Tuning a minibinder against a discoidin domain protein

The starting design was a 63-residue minibinder with three helices, and the model could not place it on its target with any confidence. That target was a discoidin domain-containing protein from Streptomycetaceae, possibly just one domain of it. Every structure and binding effect described here was computed, not measured.

Target sequence: MTLLILLAAAYFARSQLSDALTFTQDQTGKPEALRPAEARASSEAGGHRAGAAFDGFTNRYWSPADTGPATGQYLEATFEEPVRLRKLLVISGRSANQDEFLTQARPAELTVTLFTADGERSTKAVNLKDQPGQQTFDVRGSDVVRVRLTVDAAYGESAERRVAVAEVEFFGRR

Starting design: QRYSAEELYRLFREQNPDPNADEDDFYDWFQQFLQERGLPDDEENQRQYYDFTSYVRLQRALQ

Predicted structure:
Amino acid sequence: MTLLILLAAAYFARSQLSDALTFTQDQTGKPEALRPAEARASSEAGGHRAGAAFDGFTNRYWSPADTGPATGQYLEATFEEPVRLRKLLVISGRSANQDEFLTQARPAELTVTLFTADGERSTKAVNLKDQPGQQTFDVRGSDVVRVRLTVDAAYGESAERRVAVAEVEFFGRR
Amino acid sequence: QRYSAEELYRLFREQNPDPNADEDDFYDWFQQFLQERGLPDDEENQRQYYDFTSYVRLQRALQ
């Protein structure tokens, strides 16, 4: 009696362990957040520095120093160690909040430049919808040490507005 | 006392089953989470918030 109970318990414990190991293996194959070590930009408006786009607070934003046309303005992130980039997430505009979203310009087209540890670079065009909240893009690169997002076009440009980026996040593997 | 982003997400979802919870909901929950445990809103816990919200955004992007 007692031996059979112990064998049944061991059998169920083994089954539970096998399920846990399988789930763990699936989790290690999924992308993770890749936090940059440094951020810079082509220019920065007062109170809206490059770091505001990478700090996880989507009610803070980066804007370049000048109003008007956004073409050529850029954000750039540098990783402490090379990464395997798989996805890019952007929250365009000054905020994910709809009431605030239209009060600044929003990127429409970005050129994403991946800089690799061996000194190579590659580019990918990213086209954004004019909507609040997160948008994600497949942007893949191996041994990526630096990523530049260059604005090629923006929605809502005017002499009174600056292009704004509330958040940029990177996903992949280390 | 530190929590992983995945652990925080699990705790959040247990108390907030709405799949459309927004960033105000994440922030409000996390502030209450700190208060209930007597944890300060310091730089280390702000980093945990970042990791938590980034994990949420990732899970939504994978769906």
């Amino acid at each position: 009696m007692t031996l059979l109970i112990l064998l049944a318990a061991a059998y169920f414990a083994r089954s539970q362990l096998s399920d846990a190991l399988t789930f763990t293996q699936d989790q290690t194959g999924k992308p993770e957040a890749l936090r940059p070590a440094e951020a810079r930009a082509s220019s920065e408006a007062g109170g809206h520095r490059a770091g505001a786009a990478f700090d996880g607070f989507t009610n803070r934003y980066w804007s370049p120093a000048d109003t008007g046309p956004a073409t050529g303005q850029y954000l750039e992130a540098t990783f402490e160690e090379p990464v395997r980039l798989r996805k890019l997430l952007v929250i365009s505009g000054r905020s994910a909040n709809q009431d605030e979203f239209l009060t600044q310009a929003r990127p429409a087209e970005l050129t994403v430049t991946l800089f690799t540890a061996d000194g190579e670079r590659s580019t990918k065009a990213v086209n954004l919808k004019d909507q609040p909240g997160q948008q994600t893009f497949d942007v893949r690169g191996s041994d990526v040490v630096r990523v530049r997002l260059t604005v090629d076009a923006a929605y809502g440009e005017s002499a009174e507005r600056r292009v704004a980026v509330a958040e940029v996040e990177f996903f992949g593997r280390r | 006392q530190r929590y992983s982003a995945e652990e925080l997400y699990r705790l959040f979802r247990e108390q907030n089953p709405d799949p459309n919870a927004d960033e105000d909901d994440f922030y409000d929950w996390f502030q209450q989470f700190l208060q209930e445990r007597g944890l300060p809103d310091d730089e280390e816990n702000q980093r945990q918030y970042y990791d938590f919200t980034s994990y949420v955004r990732l899970q939504r992007a994978l769906q």

Each variant was made from the running best, initially the starting design, and compared with it. Mutations always refer to the binder.

Variant 1. S54Y, in helix 3, underperformed in silico. A small polar side chain became a large aromatic one, but the binder had no reliable placement with either, so no particular contact could be blamed.

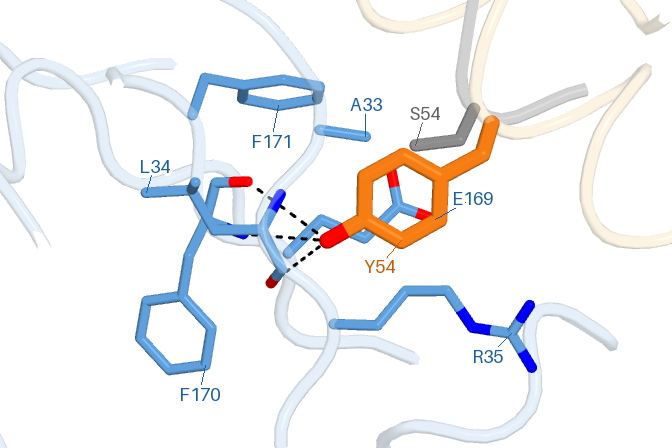
S54Y near target residues R35, E169 and F171, with the old side chain in gray, the new one in orange and the target's residues in blue. Each close-up shows one of several predicted models, with close polar atoms joined by dashes; the text follows the consensus of the predictions, so the two can differ.

Variant 2. With R57M, also in helix 3, predicted binding was weaker. Methionine kept much of arginine's length but gave up its charge and hydrogen-bonding groups. The binder's position remained uncertain, leaving it unclear which loss mattered.

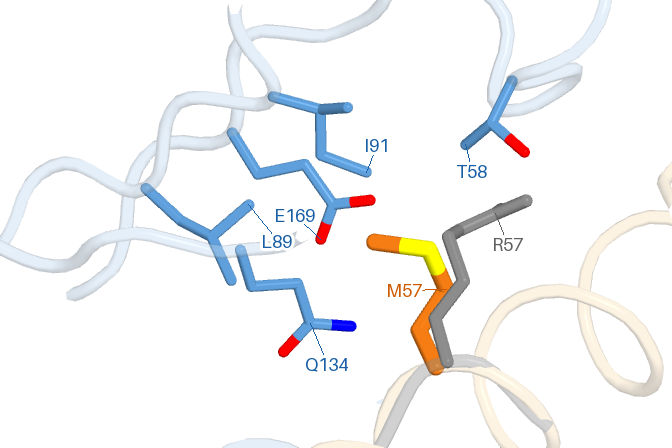
R57M with target residues L89, I91, Q134 and E169, the old binder laid onto the new pose.

Variant 3. R57A cut the same side chain back to a methyl group, and computed binding went down. There was still no dependable pose to inspect. Since both a long and a short neutral replacement had fallen short, arginine itself seemed to contribute something.

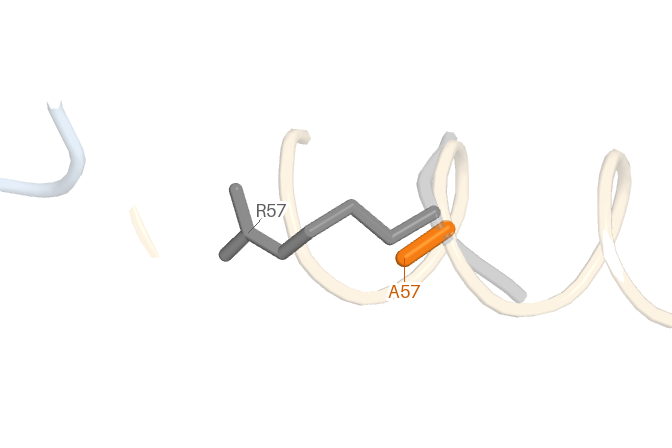
R57A, with the old binder laid onto the new pose and no target residue close enough to draw.

Variant 4. The pair R60N and A61D, near the end of helix 3, was predicted to bind more weakly. Together the mutations removed a positive charge and added a negative one. The complex stayed poorly defined, and their effects could not be separated.

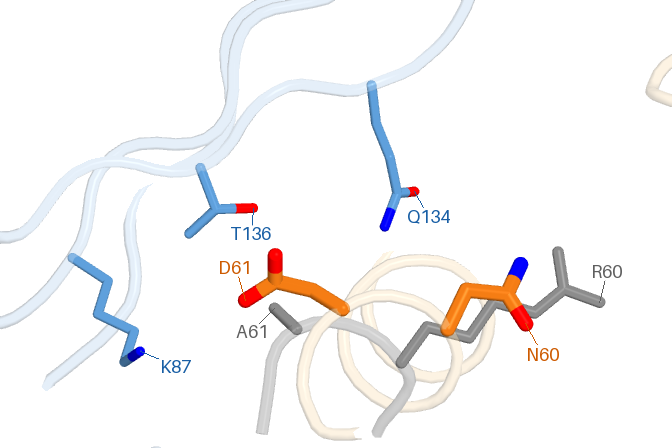
R60N and A61D with target residues K87, Q134 and T136.

Variant 5. E23S in helix 2, combined with R57E, underperformed the starting design in silico. The first removed an acid and the second reversed a charge, with no convincing placement before or after. The result fit a preference for arginine at binder position 57, though E23S may have shared the blame.

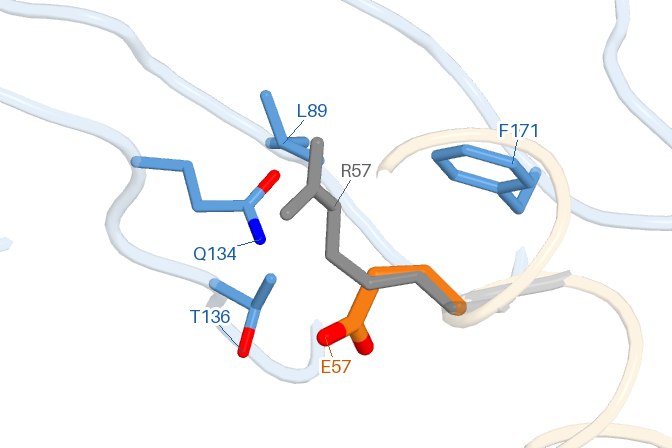
R57E with target residues L89, Q134, T136 and F171, the old binder laid onto the new pose.

Variant 6. D28R, in helix 2, left predicted binding about the same. Even this full charge reversal did not settle the binder on the target, and the starting design remained the running best.

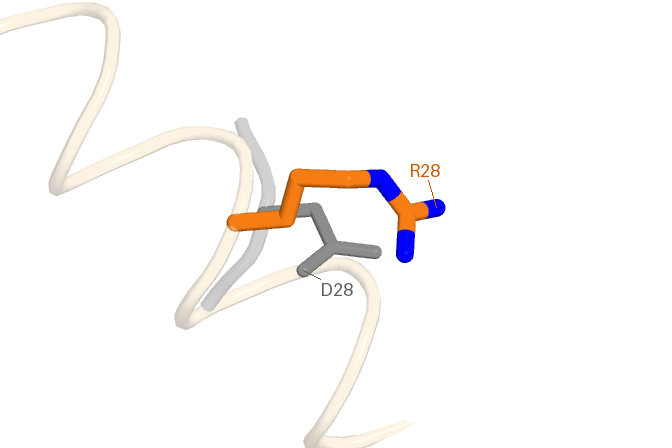
D28R, with no target residue near enough to be shown.

Variant 7. With Q48M, in helix 3, computed binding went up sharply. The binder now had a defined pose, yet M48 made no consistent contact with the target, so its contacts did not explain the gain. Methionine is about the size of glutamine but nonpolar, and it may have improved the binder's own packing. This variant became the running best.

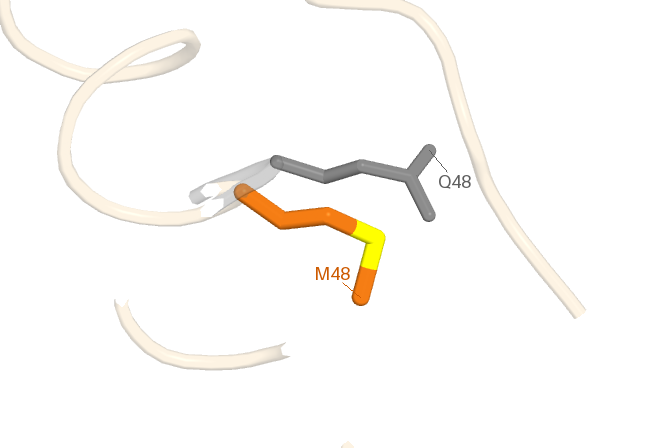
Q48M, with no target residue within drawing range.

Variant 8. Q46R, in helix 3, was predicted to bind far more weakly. Glutamine had rested against F57 in a target loop, whereas arginine only grazed it. The binder's Y50 and S54 gained contacts with target G56 and E169, respectively, but its E23 came away from target I91 and A96, and its D24 lost a hydrogen bond to target N97. The larger side chain may have fit poorly beside the ring and pried helix 2 loose.

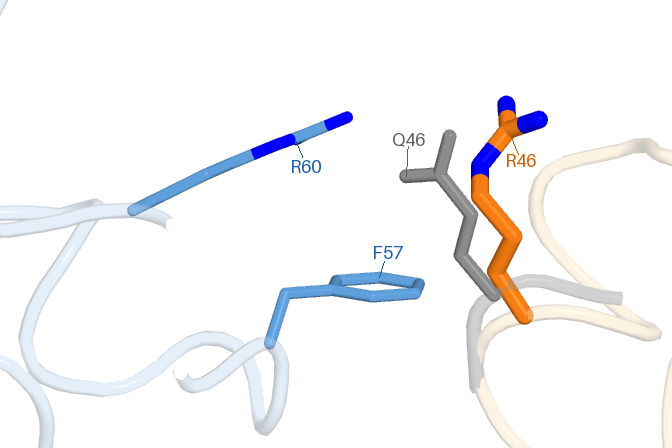
Q46R with target residues F57 and R60.

Variant 9. Predicted binding was much weaker with R13L, in helix 1. The arginine had no lasting contact with the target, yet with leucine the binder lost its defined pose. Direct contacts offered no explanation, although R13 may have supported the binder's fold or charge balance.

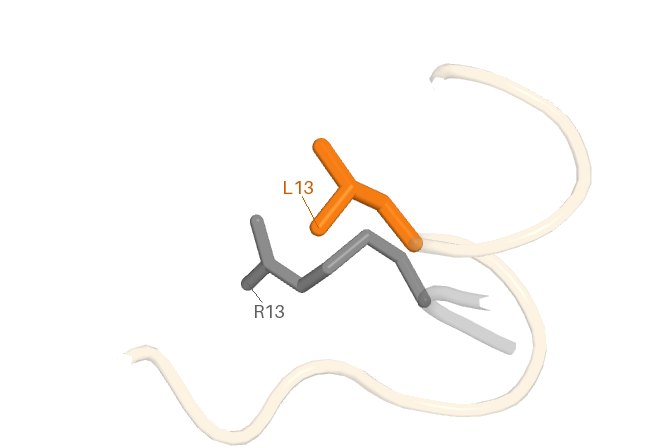
R13L, with no target residue close enough to appear.

Variant 10. L62H, at the end of helix 3, underperformed in silico. Leucine had lain against target P31, while histidine leaned on target K87 instead. The binder's S54 picked up target F171, but its E23 and Y27 lost touch with target I91 and N59, respectively. A nonpolar side chain on the proline ring was probably a better match than a polar one beside lysine.

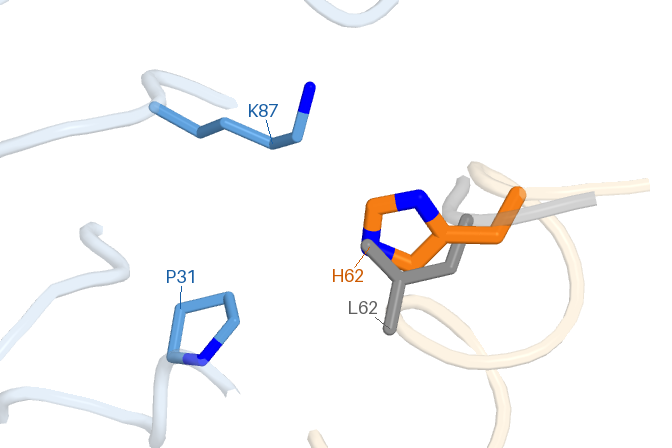
L62H with target residues P31 and K87.

Variant 11. Y27L, in helix 2, outperformed the running best in silico. Tyrosine had touched both F57 and N59 of the target, and leucine kept only F57. The packing of binder E23 on target I91 also disappeared, as did the hydrogen bond from binder D24 to target N97. These losses did not account for an improvement, though a compact hydrophobic side chain may have sat more comfortably on the phenyl ring. Y27L joined Q48M in the running best.

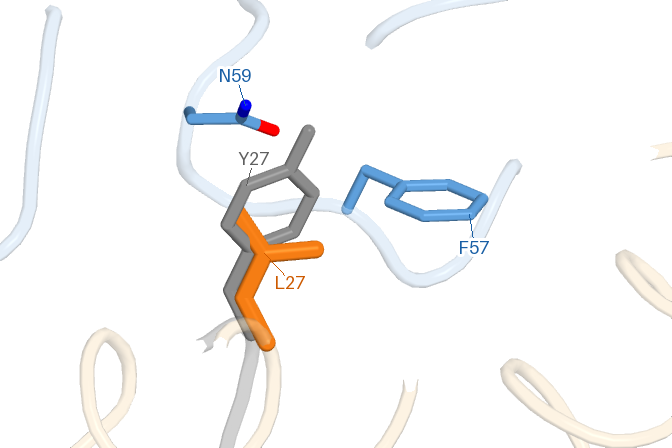
Y27L with target residues F57 and N59.

Variant 12. Computed binding was essentially unchanged by Y49F, in helix 3. Phenylalanine covered target G56 and F57 just as tyrosine had, which suggested that the ring did the work and the hydroxyl added little. The running best kept its tyrosine.

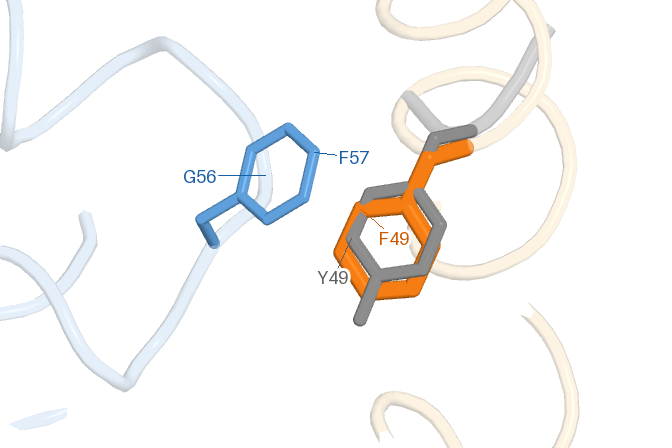
Y49F with target residues G56 and F57.

Variant 13. Y49G made predicted binding far weaker. The packing on target G56 and F57 went with the ring, and the binder could no longer be placed reliably. Glycine also tends to destabilize helices, so the mutation may have cost both contact surface and structure.

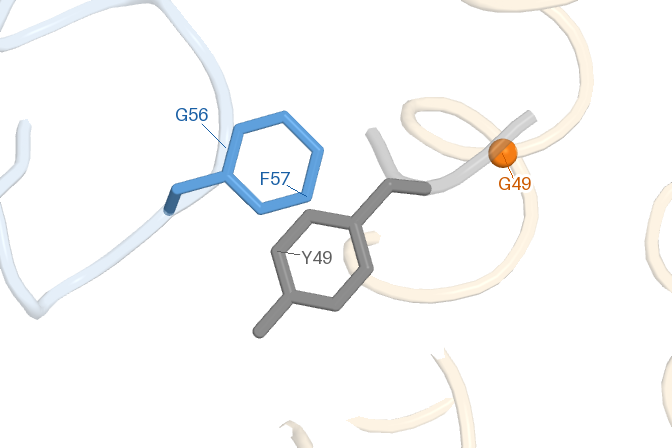
Y49G beside G56 and F57 of the target.

Variant 14. Computed binding went down steeply with Q46F. The pose shifted, and the new ring met target A8, Y11 and D55 instead of F57. Fresh contacts formed, including a salt bridge from binder E6 to target K30 and a hydrogen bond from binder E23 to the backbone of target T58. However, binder E23 left target A96, and binder Y49 and R57 both let go of target G56. As with arginine, a side chain bulkier than glutamine appeared not to fit the original arrangement.

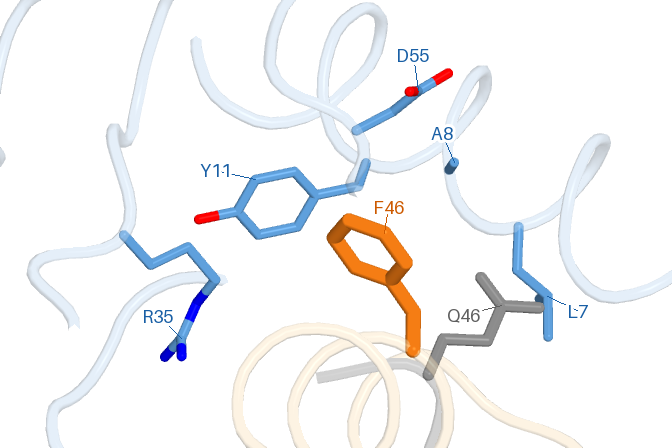
Q46F with target residues A8, Y11 and D55, the old binder laid onto the new pose.

Variant 15. Y49E underperformed by a wide margin in silico. Where tyrosine had lain over target G56 and F57, glutamate left the binder without a settled position. Glutamate suits helices far better than glycine does, so the likeliest common cause of the two losses was the missing aromatic ring.

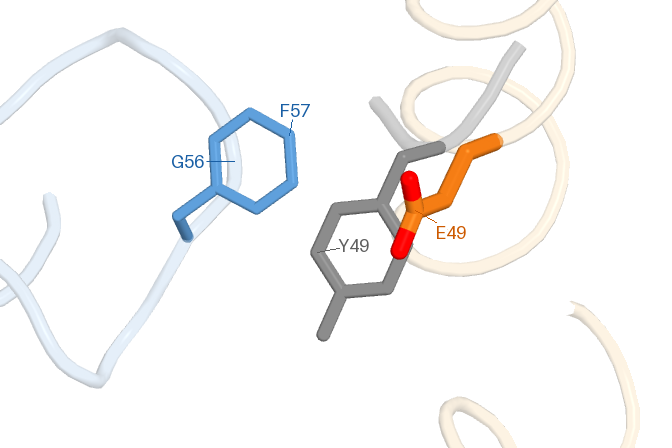
Y49E next to target residues G56 and F57.

Variant 16. R57G was predicted to bind much more weakly. In the running best, this arginine packed along target L89, I91, Q134 and E169, hydrogen-bonded to the backbone of target G56 and formed a salt bridge with E169. Its own backbone also hydrogen-bonded to Q134. With glycine, the pose became uncertain. Arginine seemed to suit the site by offering a long stem for the hydrophobic strand residues and a charged tip for the polar groups, a combination that none of its replacements had.

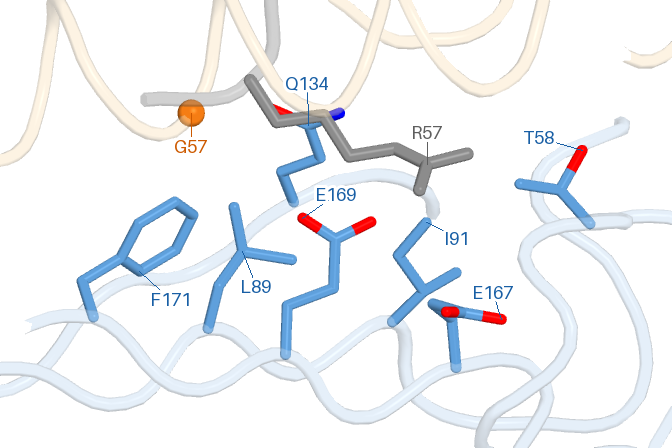
R57G with target residues L89, I91, Q134, E167 and E169.

Variant 17. R57D and L58I together sent computed binding far down. The arginine's network gave way to a short acid, likely to be repelled by target E169. Binder L58, which had packed on target P31, E32 and F171, became a beta-branched residue less suited to a helix. No trustworthy pose remained. Losing the arginine could have been enough, but the effect of L58I was not isolated.

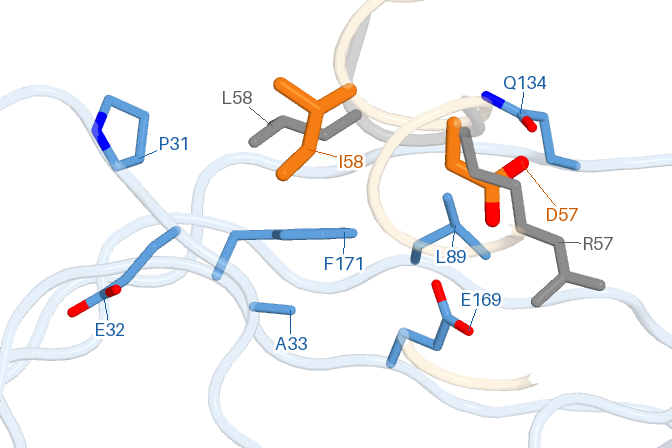
R57D and L58I with target residues P31, E32, E169 and F171, the variant laid onto the earlier design's pose.

Variant 18. With N45S and R47D, both in helix 3, predicted binding was stronger. Binder position 45 had no persistent target contact as either residue. Binder R47 had pressed against target R35, putting two positive charges together, and D47 formed a salt bridge with it instead. Meanwhile, binder Y50 stopped packing on target F54, and binder R57 on target E169. Turning repulsion into attraction was the most plausible source of the gain, though neither mutation was tested alone. Both were carried into the running best.

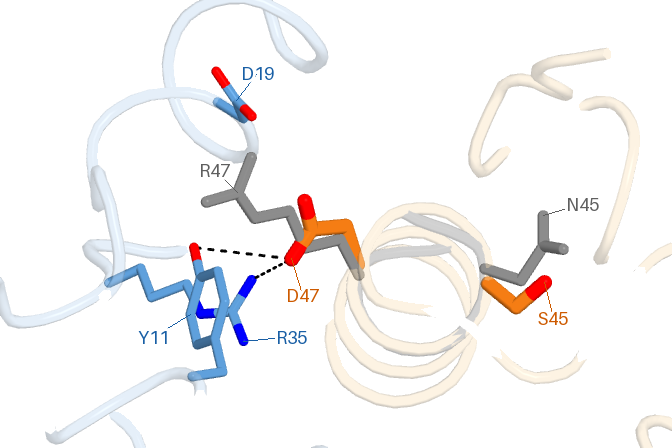
N45S and R47D with target residues Y11, D19 and R35, the old binder laid onto the new pose.

Variant 19. L58F, in helix 3, was predicted to bind more weakly. Phenylalanine kept leucine's contacts with target P31 and F171 but lost E32, and the binder's L62 slipped off P31. The ring was probably too bulky for a spot shared with that neighbor one helical turn away. The running best kept its leucine.

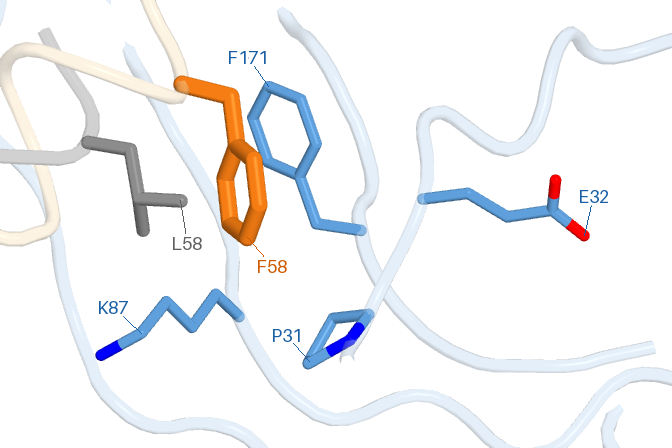
L58F with target residues P31, E32, K87 and F171.

The best design overall was variant 18, carrying Y27L, N45S, R47D and Q48M. It far outperformed the starting design in silico, and its interface was predicted with confidence.

Final design: QRYSAEELYRLFREQNPDPNADEDDFLDWFQQFLQERGLPDDEESQDMYYDFTSYVRLQRALQ

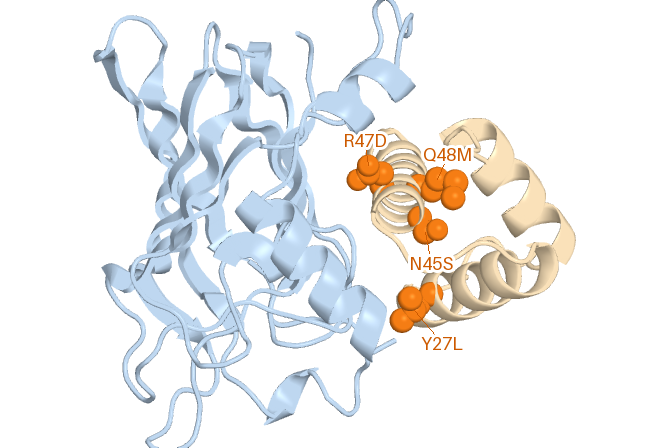
The whole final complex, with the target in pale blue, the binder in pale orange and the side chains that differ from the start as orange spheres.

So what did this target want from a binder? Above all, the predictions favored arginine at binder position 57. In the final model it lay across target L89, I91 and Q134, hydrogen-bonded to the backbone of G56 and formed salt bridges with both E167 and E169. Every variant that replaced it underperformed in silico.

The target's loop at G56 and F57 called for an aromatic ring at binder position 49, either tyrosine or phenylalanine. Around that ring, the predictions preferred moderate size: leucine over tyrosine at binder position 27, and glutamine over arginine or phenylalanine at 46. They also favored leucines at binder positions 58 and 62, which shared target P31, with L58 reaching E32 and F171 as well. Opposite target R35, an acid at binder position 47 looked better than a base, although that evidence came from a paired mutation.

Other contacts completed the final model without being tested on their own. Binder E23 hydrogen-bonded to target T58 and packed on A96, and binder D24 had regained its hydrogen bond to target N97. Binder Y50 lay on target R35 and D55, and binder A61 on target T136. The predictions also favored M48 and R13 in the binder, even though neither held steady contact with the target.

The changes to avoid, on these predictions, were removing the binder's arginine at 57 or its ring at 49, adding bulk at 46 or 58, putting histidine at 62 or leucine at 13, and probably facing target R35 with another positive charge.